Substitutions in a minibinder against a WYL domain-containing protein

The target is a WYL domain-containing protein from Sphingomonadales, or possibly one domain of it.

Target sequence: MTAPTMFFEAIALQKCLMATYNKMVVKLAPHILYTRHDEMFIDAVTIERDGRPPRELKLGTFKLAGLNDVSLIEEKFEAMHGLYDQADSKYKGVTLFAVEPESAAA

Starting binder: MKKVKKALKINLKDLGIKLFALLDKEKGSNLVVDGDEEFETPKTVKEFKELKKKYPFMMSSAKNKKELVKEIRLMSGDVEIEVEDVELEEDN

Here is the predicted structure of the unmutated complex.
Amino acid sequence: MTAPTMFFEAIALQKCLMATYNKMVVKLAPHILYTRHDEMFIDAVTIERDGRPPRELKLGTFKLAGLNDVSLIEEKFEAMHGLYDQADSKYKGVTLFAVEPESAAA
Amino acid sequence: MKKVKKALKINLKDLGIKLFALLDKEKGSNLVVDGDEEFETPKTVKEFKELKKKYPFMMSSAKNKKELVKEIRLMSGDVEIEVEDVELEEDN
């Protein structure tokens, strides 16, 4: 595994990533990169699995070490604050980088 | 009377990524990302907020310079990092 620069760029520029996860090719919209027990994780919405959109978008948790063949693509995403709760206690104090705060009125 | 907030200009030299980070001891950092375009360095918190409307923006749990630089090194590996301390006026 290489340095996680690609995940940093994806979050910063809100660009999608392609990766292999559990032998499936996934297109991910990463929202937050954080640490837990010295490992790095992203919580991302899966936009496609094996080239097919899912029936329902969901925020998933991905260990960076479990993602292979990662590439940054030009497709952008909007932060999905209905699925991603930036105030979730799991992120408190361990957030490396996350997309902008909720777009709804604060 | 004017107060100041601590900020950092961070250049990830080999990656062509520039960051401007506003530090907060309680809430962590807010970072504006300058990809291929250079924005003018803000001098006030108000100017920083205007940058957040125009450029990509991130949040981090890092509360000070040392923590934020450590996280950036973790993300960027051995890339050379230039860091400049900046103070922003908090104008009301």

Every structure and binding outcome here is computed rather than measured.

Problem: What is the likely effect of S to F at position 76 of the binder?

Solution: A large predicted gain in binding. In the binder's second helix, S76 only grazes target T5, whereas F76 lies against target P4 and F8. The ring probably covers a nonpolar patch that serine is too small to reach. Binder M75 also picks up target F7, and binder K52 forms a salt bridge with target E100. This variant becomes the parent, the design on which further substitutions are made.

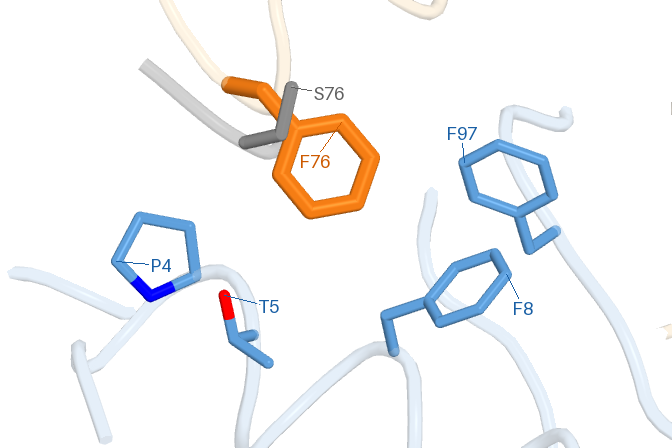
S to F at position 76, with the old side chain gray, the new one orange, and target P4, T5, F8 and F97 blue. The close-ups each come from a single predicted structure, whose polar contacts are dashed; the text counts only contacts that most of the models share.

Problem: Do L to E at position 19 and M to F at position 59 together push affinity up or down?

Solution: Far down, by prediction. In the parent, L19 on the second strand touches target F8, and M59 on the fourth makes a backbone hydrogen bond with target A98. The variant cannot be placed reliably on the target. A charge beside an aromatic ring is a plausible cause, but this pair alone cannot assign blame.

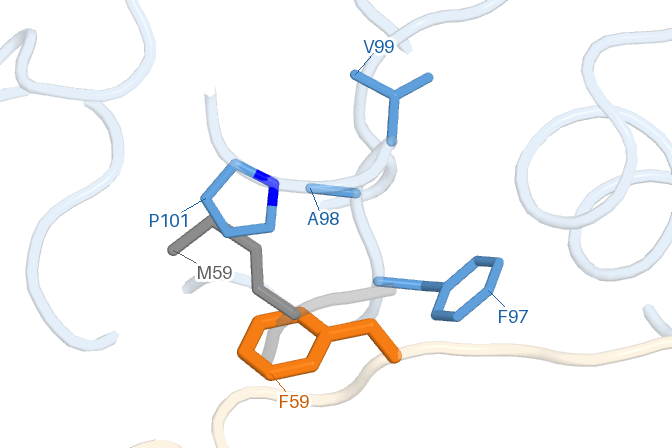
M to F at position 59, near target F97, A98, V99 and P101.

Problem: Would the binder bind better or worse after S to E at position 60?

Solution: Much worse, in the model. Binder S60, on the fourth strand, hydrogen bonds to the backbone of target T95 and L96. With glutamate, no dependable complex emerges. Its longer, charged side chain probably cannot fit so close to the target's main chain.

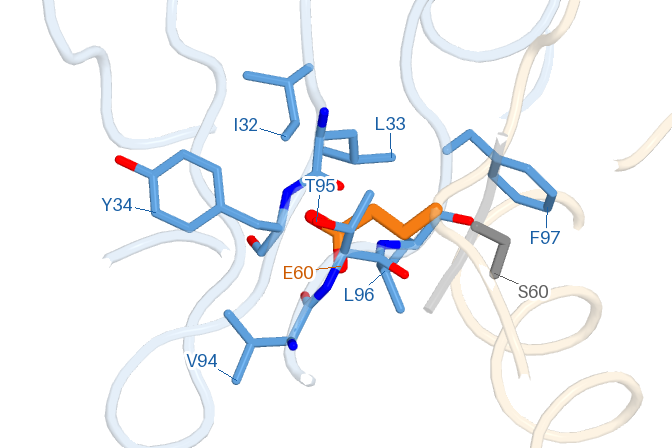
S to E at position 60, overlaid on the parent's pose, with target L33, T95, L96 and F97.

Problem: Does the variant with F to N at position 57 and S to L at position 61 bind less well than the parent?

Solution: Yes, it is predicted to bind far less well. Binder F57 rests against target E100, while binder S61, in the loop after the fourth strand, hydrogen bonds to the backbone of target V94 and T95. The variant has no trustworthy bound arrangement. Losing the serine hydroxyl may matter, though either substitution could be responsible.

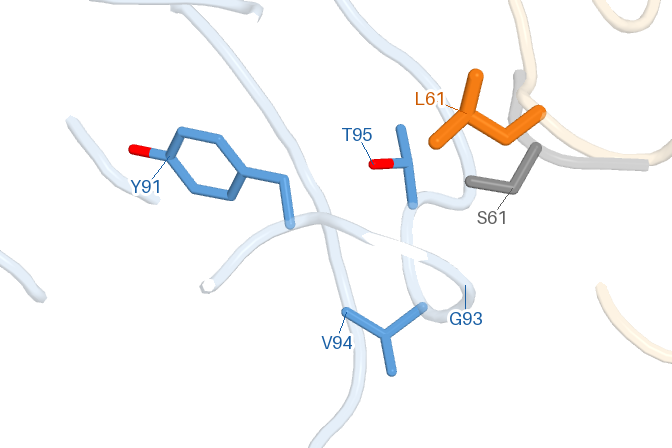
S to L at position 61, with target Y91, G93, V94 and T95.

Problem: Does S to D at position 60 weaken or strengthen binding?

Solution: It greatly weakens predicted binding, and again the binder finds no convincing placement. Aspartate is shorter than glutamate, yet neither carboxylate can donate a hydrogen bond as serine does. The backbone of target T95 and L96 seems to need a small, neutral partner. The parent still carries only F76 as a change.

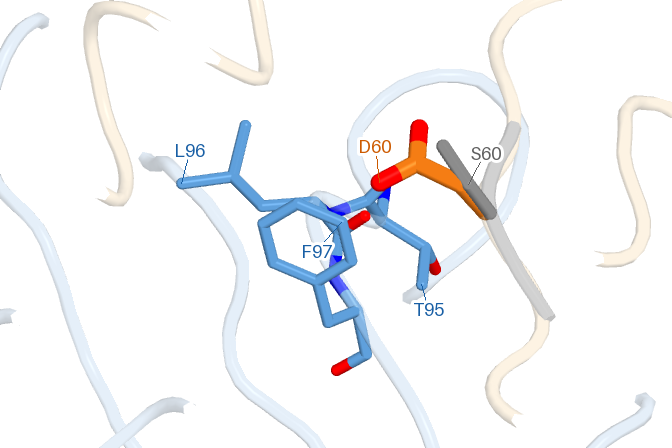
S to D at position 60, overlaid on the parent's pose, with target T95, L96 and F97.

Problem: With G to F at position 35, is binding tightened or loosened?

Solution: Tightened, by the look of the model. The glycine, in a binder loop, has no lasting contact with the target. Phenylalanine reaches F8, E9, A12 and L13 along a target helix, presumably burying more of its largely nonpolar face. F35 is carried forward.

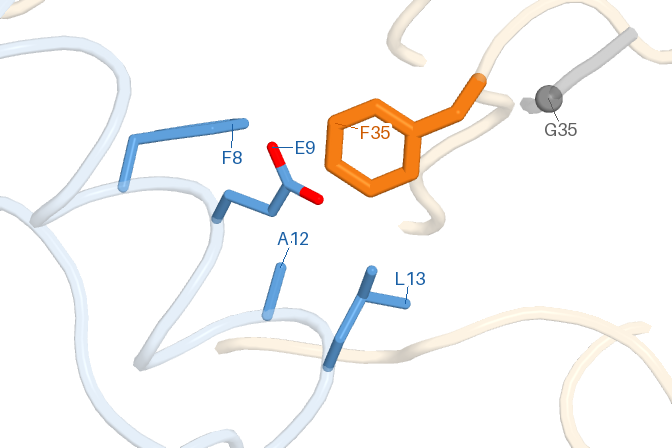
G to F at position 35, with target F8, E9, A12 and L13.

Problem: What is the likely effect of A to L at position 62?

Solution: A large loss in predicted binding. Alanine in this binder loop makes no steady contact, and leucine merely brushes target T95 and L96. Meanwhile binder L74 loses target L96, and binder M75 loses target F7. The added bulk may displace the second helix, costing more packing than it supplies. The parent keeps A62.

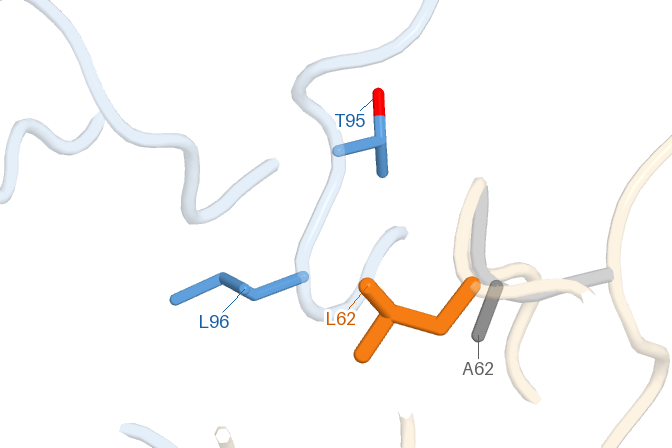
A to L at position 62, near target T95 and L96.

Problem: In your view, do F to S at position 57 and M to L at position 59 move affinity up or down?

Solution: Up, the prediction says. Binder S57 still touches target E100 and adds a hydrogen bond to it, as does binder N30. Binder L59 retains the backbone bond to target A98 and the contact with P101, while its other packing shifts from A98 to E100. A polar neighbor may suit the target's glutamate, but the credit cannot be divided. Both substitutions join the parent.

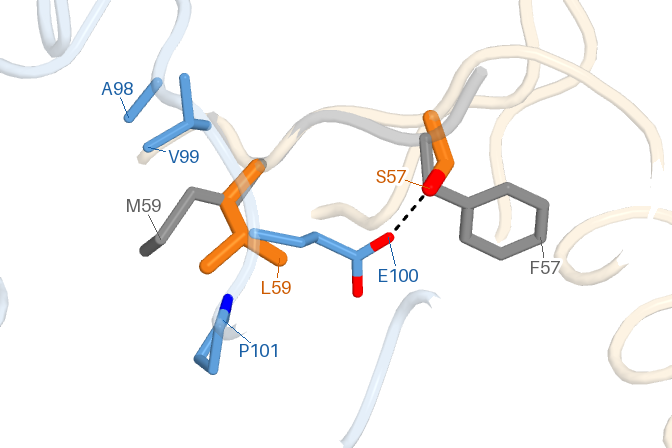
F to S at position 57 and M to L at position 59, with target A98, V99, E100 and P101.

Problem: Would binding be better or worse after K to E at position 25?

Solution: Neither; it is expected to be similar. This binder loop position has no sustained contact with the target as lysine or glutamate, which probably explains why reversing its charge matters little. K25 stays.

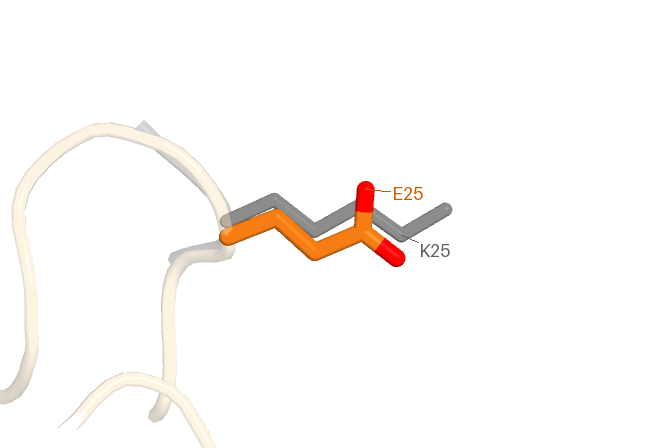
K to E at position 25, with no target residue near enough to draw.

Problem: Does the variant with K to R at position 52 bind less well than the parent?

Solution: No, about as well in the model. From the binder's first helix, either positive side chain forms a salt bridge with target E100. The hydrogen bond from binder N30 to that glutamate disappears at no evident cost. The parent retains lysine.

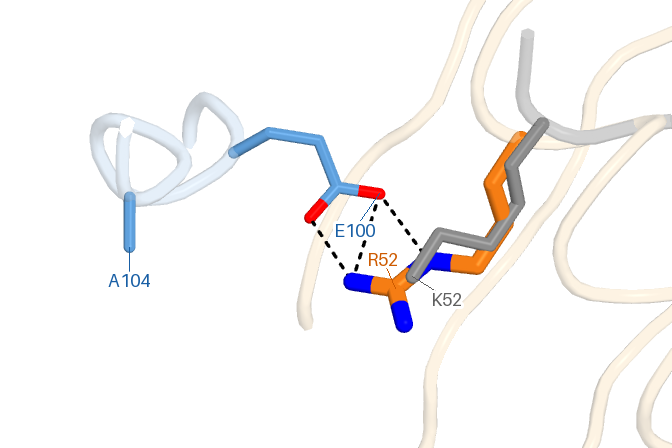
K to R at position 52, with target E100 and A104.

Problem: Does F to I at position 76 weaken or strengthen binding?

Solution: It sharply weakens computed binding. Binder F76 covers target P4, T5 and F8, but isoleucine scarcely reaches T5, and binder M75 loses target F7 and L33. Isoleucine thus resembles the original serine, suggesting that hydrophobicity is insufficient without the ring's reach and broad face. F76 remains.

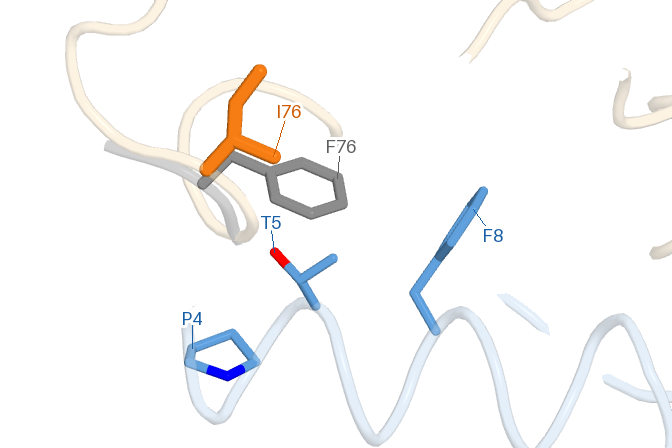
F to I at position 76, with target P4, T5 and F8.

Problem: With E to F at position 71, is binding tightened or loosened?

Solution: Tightened, according to the prediction. E71, in the binder's second helix, leans on target L96, and phenylalanine contacts both L96 and T95. A nonpolar ring is probably better company for leucine than a carboxylate, which is costly to shield from water. F71 enters the parent.

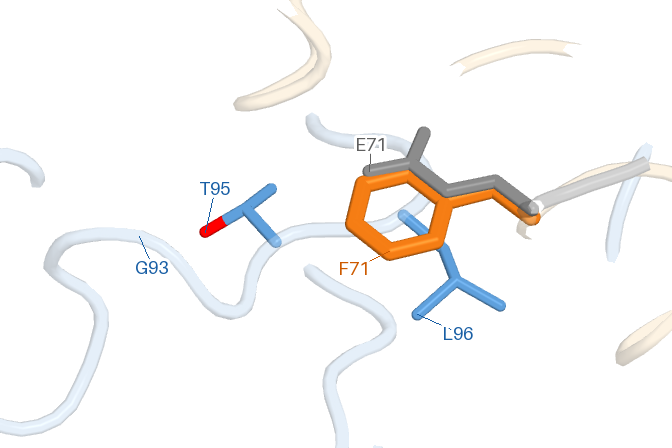
E to F at position 71, with target G93, T95 and L96.

Problem: What is the likely effect of M to E at position 58 together with M to L at position 75?

Solution: A large predicted loss. In the parent, M58 nestles against target F8, I11, A12 and F97, and M75 against target P4, F7, F8, L33 and F97. In the variant, E58 only skims target T35 and V94, and L75 target M40, while binder S57 and L59 lose packing too. The binder appears to have slipped from its hydrophobic site, though the share of each substitution is unclear. Neither is kept.

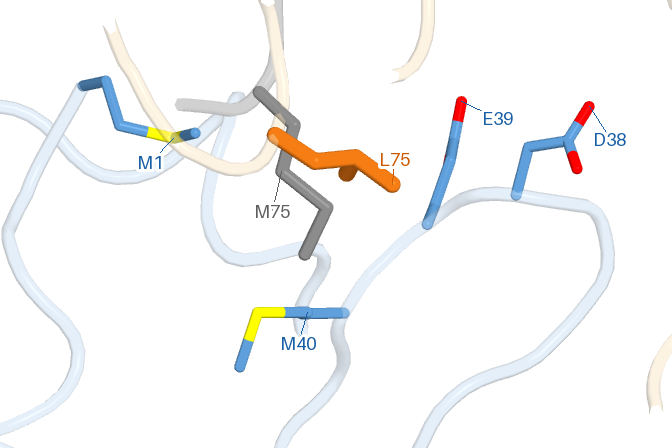
M to L at position 75, with the parent overlaid on the variant's pose near target M1, D38, E39 and M40.

Problem: Would you say L to F at position 59 pushes affinity up or down?

Solution: Neither direction, the model suggests. Binder F59 keeps the backbone bond to target A98 and the contact with P101, and touches T95 in place of E100. Binder S61 loses its bonds to target G93 and V94 without apparent penalty. This tolerance points to E19 as the likelier culprit in the earlier pairing with F59, although the parent has since changed. L59 stays.

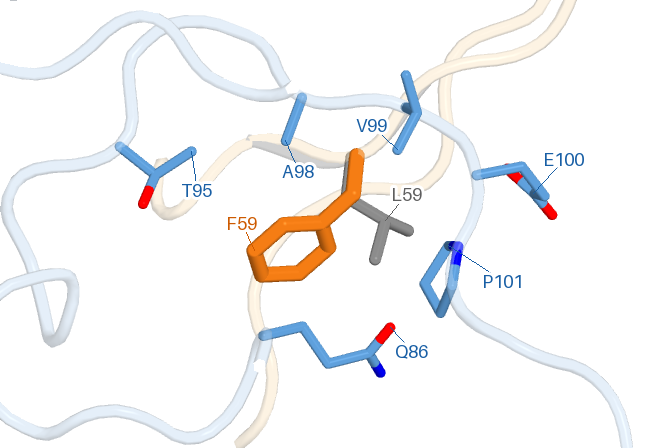
L to F at position 59, with target T95, A98, E100 and P101.

Problem: Would the binder bind better or worse after S to E at position 61?

Solution: Far worse, as modelled. Binder E61 preserves the hydrogen bonds to the backbone of target G93, V94 and T95, and even reaches K92. Binder S60 gains target F97, but its bond to target T95 goes, as does binder F71's contact there. These modest shifts do not fully explain so large a drop; crowding a charge against the target's loop may contribute. The parent is unchanged.

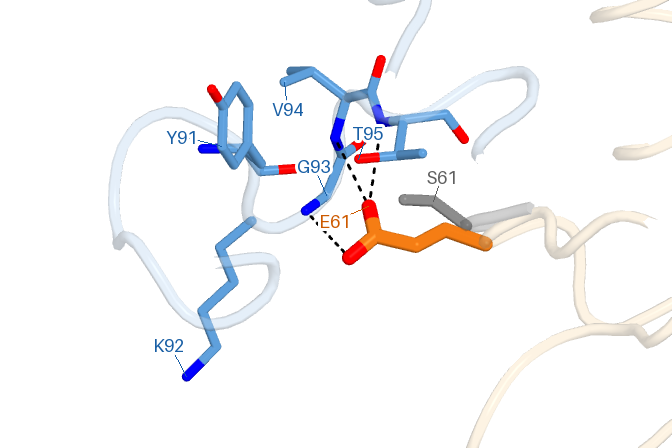
S to E at position 61, with target K92, G93, V94 and T95.

Problem: Does the variant with only M to E at position 58 bind less well than the parent?

Solution: Yes, much less well by prediction. Glutamate still touches target F97 and hydrogen bonds to the backbone of A98, but gives up methionine's contacts with target F8, I11 and A12. Among other losses, binder F76 parts from target P4. A charge seems ill suited to this hydrophobic hollow, and it does harm even with binder M75 intact. M58 is retained.

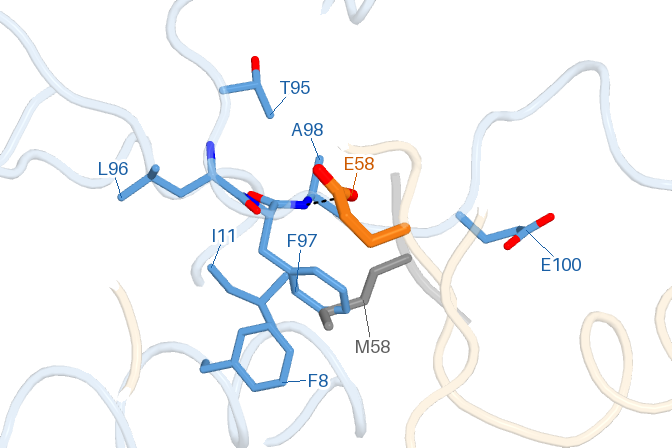
M to E at position 58, with target F8, I11, F97 and A98.

Problem: Does S to L at position 61, on its own, weaken or strengthen binding?

Solution: It weakens predicted binding severely. Leucine stays against target G93 and T95 but makes none of serine's hydrogen bonds, and binder S60 loses its bond to target T95. Since glutamate also fares badly here, small size probably matters as well as hydrogen bonding. This substitution could account for the earlier loss alongside binder N57. The parent keeps S61.

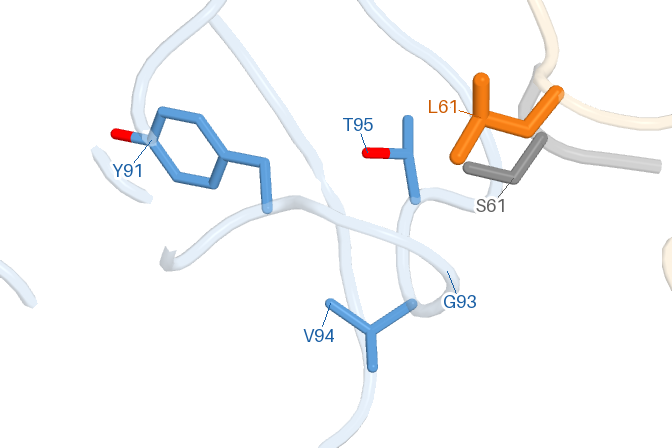
S to L at position 61, beside target Y91, G93, V94 and T95.

Problem: With S to K at position 57, is binding tightened or loosened?

Solution: Seemingly neither, in the prediction. Lysine lies against target E100 without serine's hydrogen bond or a new salt bridge, and binder L59 loses target P101. That hydrogen bond therefore looks dispensable. S57 remains.

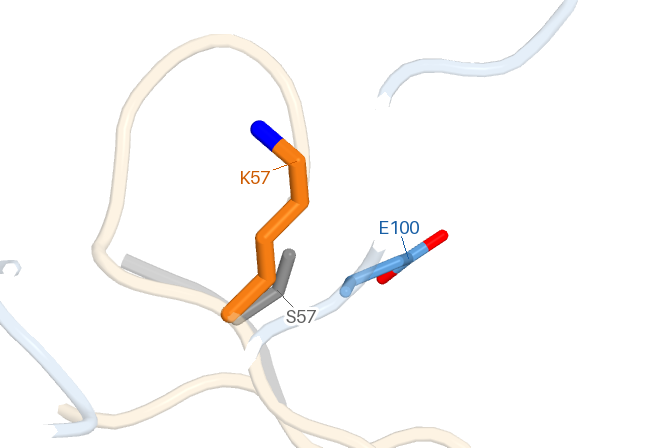
S to K at position 57, beside target E100.

The best design overall carries F35, S57, L59, F71 and F76. Its modelled interface is confident, and it is predicted to bind far better than the starting binder.

Final sequence: MKKVKKALKINLKDLGIKLFALLDKEKGSNLVVDFDEEFETPKTVKEFKELKKKYPSMLSSAKNKKELVKFIRLMFGDVEIEVEDVELEEDN

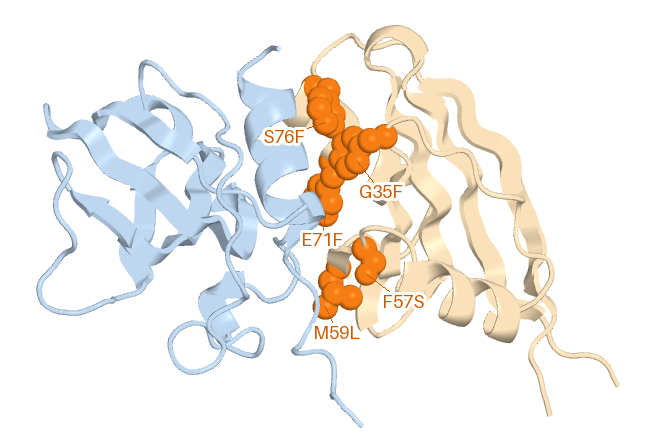
The final complex, with the target pale blue, the binder pale orange and the side chains that differ from the start as orange spheres.

What, then, does this target want? The predictions favor broad hydrophobic coverage around target F8 and F97. Binder M58 and M75 form the center, supported by I17, L19, L31 and V33. Phenylalanines at binder positions 35, 71 and 76 extend that surface, with the largest predicted gain at 76, where isoleucine is no substitute.

Along target G93 to A98, the predictions favor a close approach to the backbone, with small, hydrogen-bonding serines at binder positions 60 and 61 and a compact alanine at 62. There is more freedom near target E100 and P101: binder position 52 accepts lysine or arginine, 57 serine or lysine, and 59 leucine or phenylalanine with its backbone bond intact. They disfavor negative charge at binder positions 58, 60 and 61, and probably 19, as well as added bulk anywhere from 60 to 62.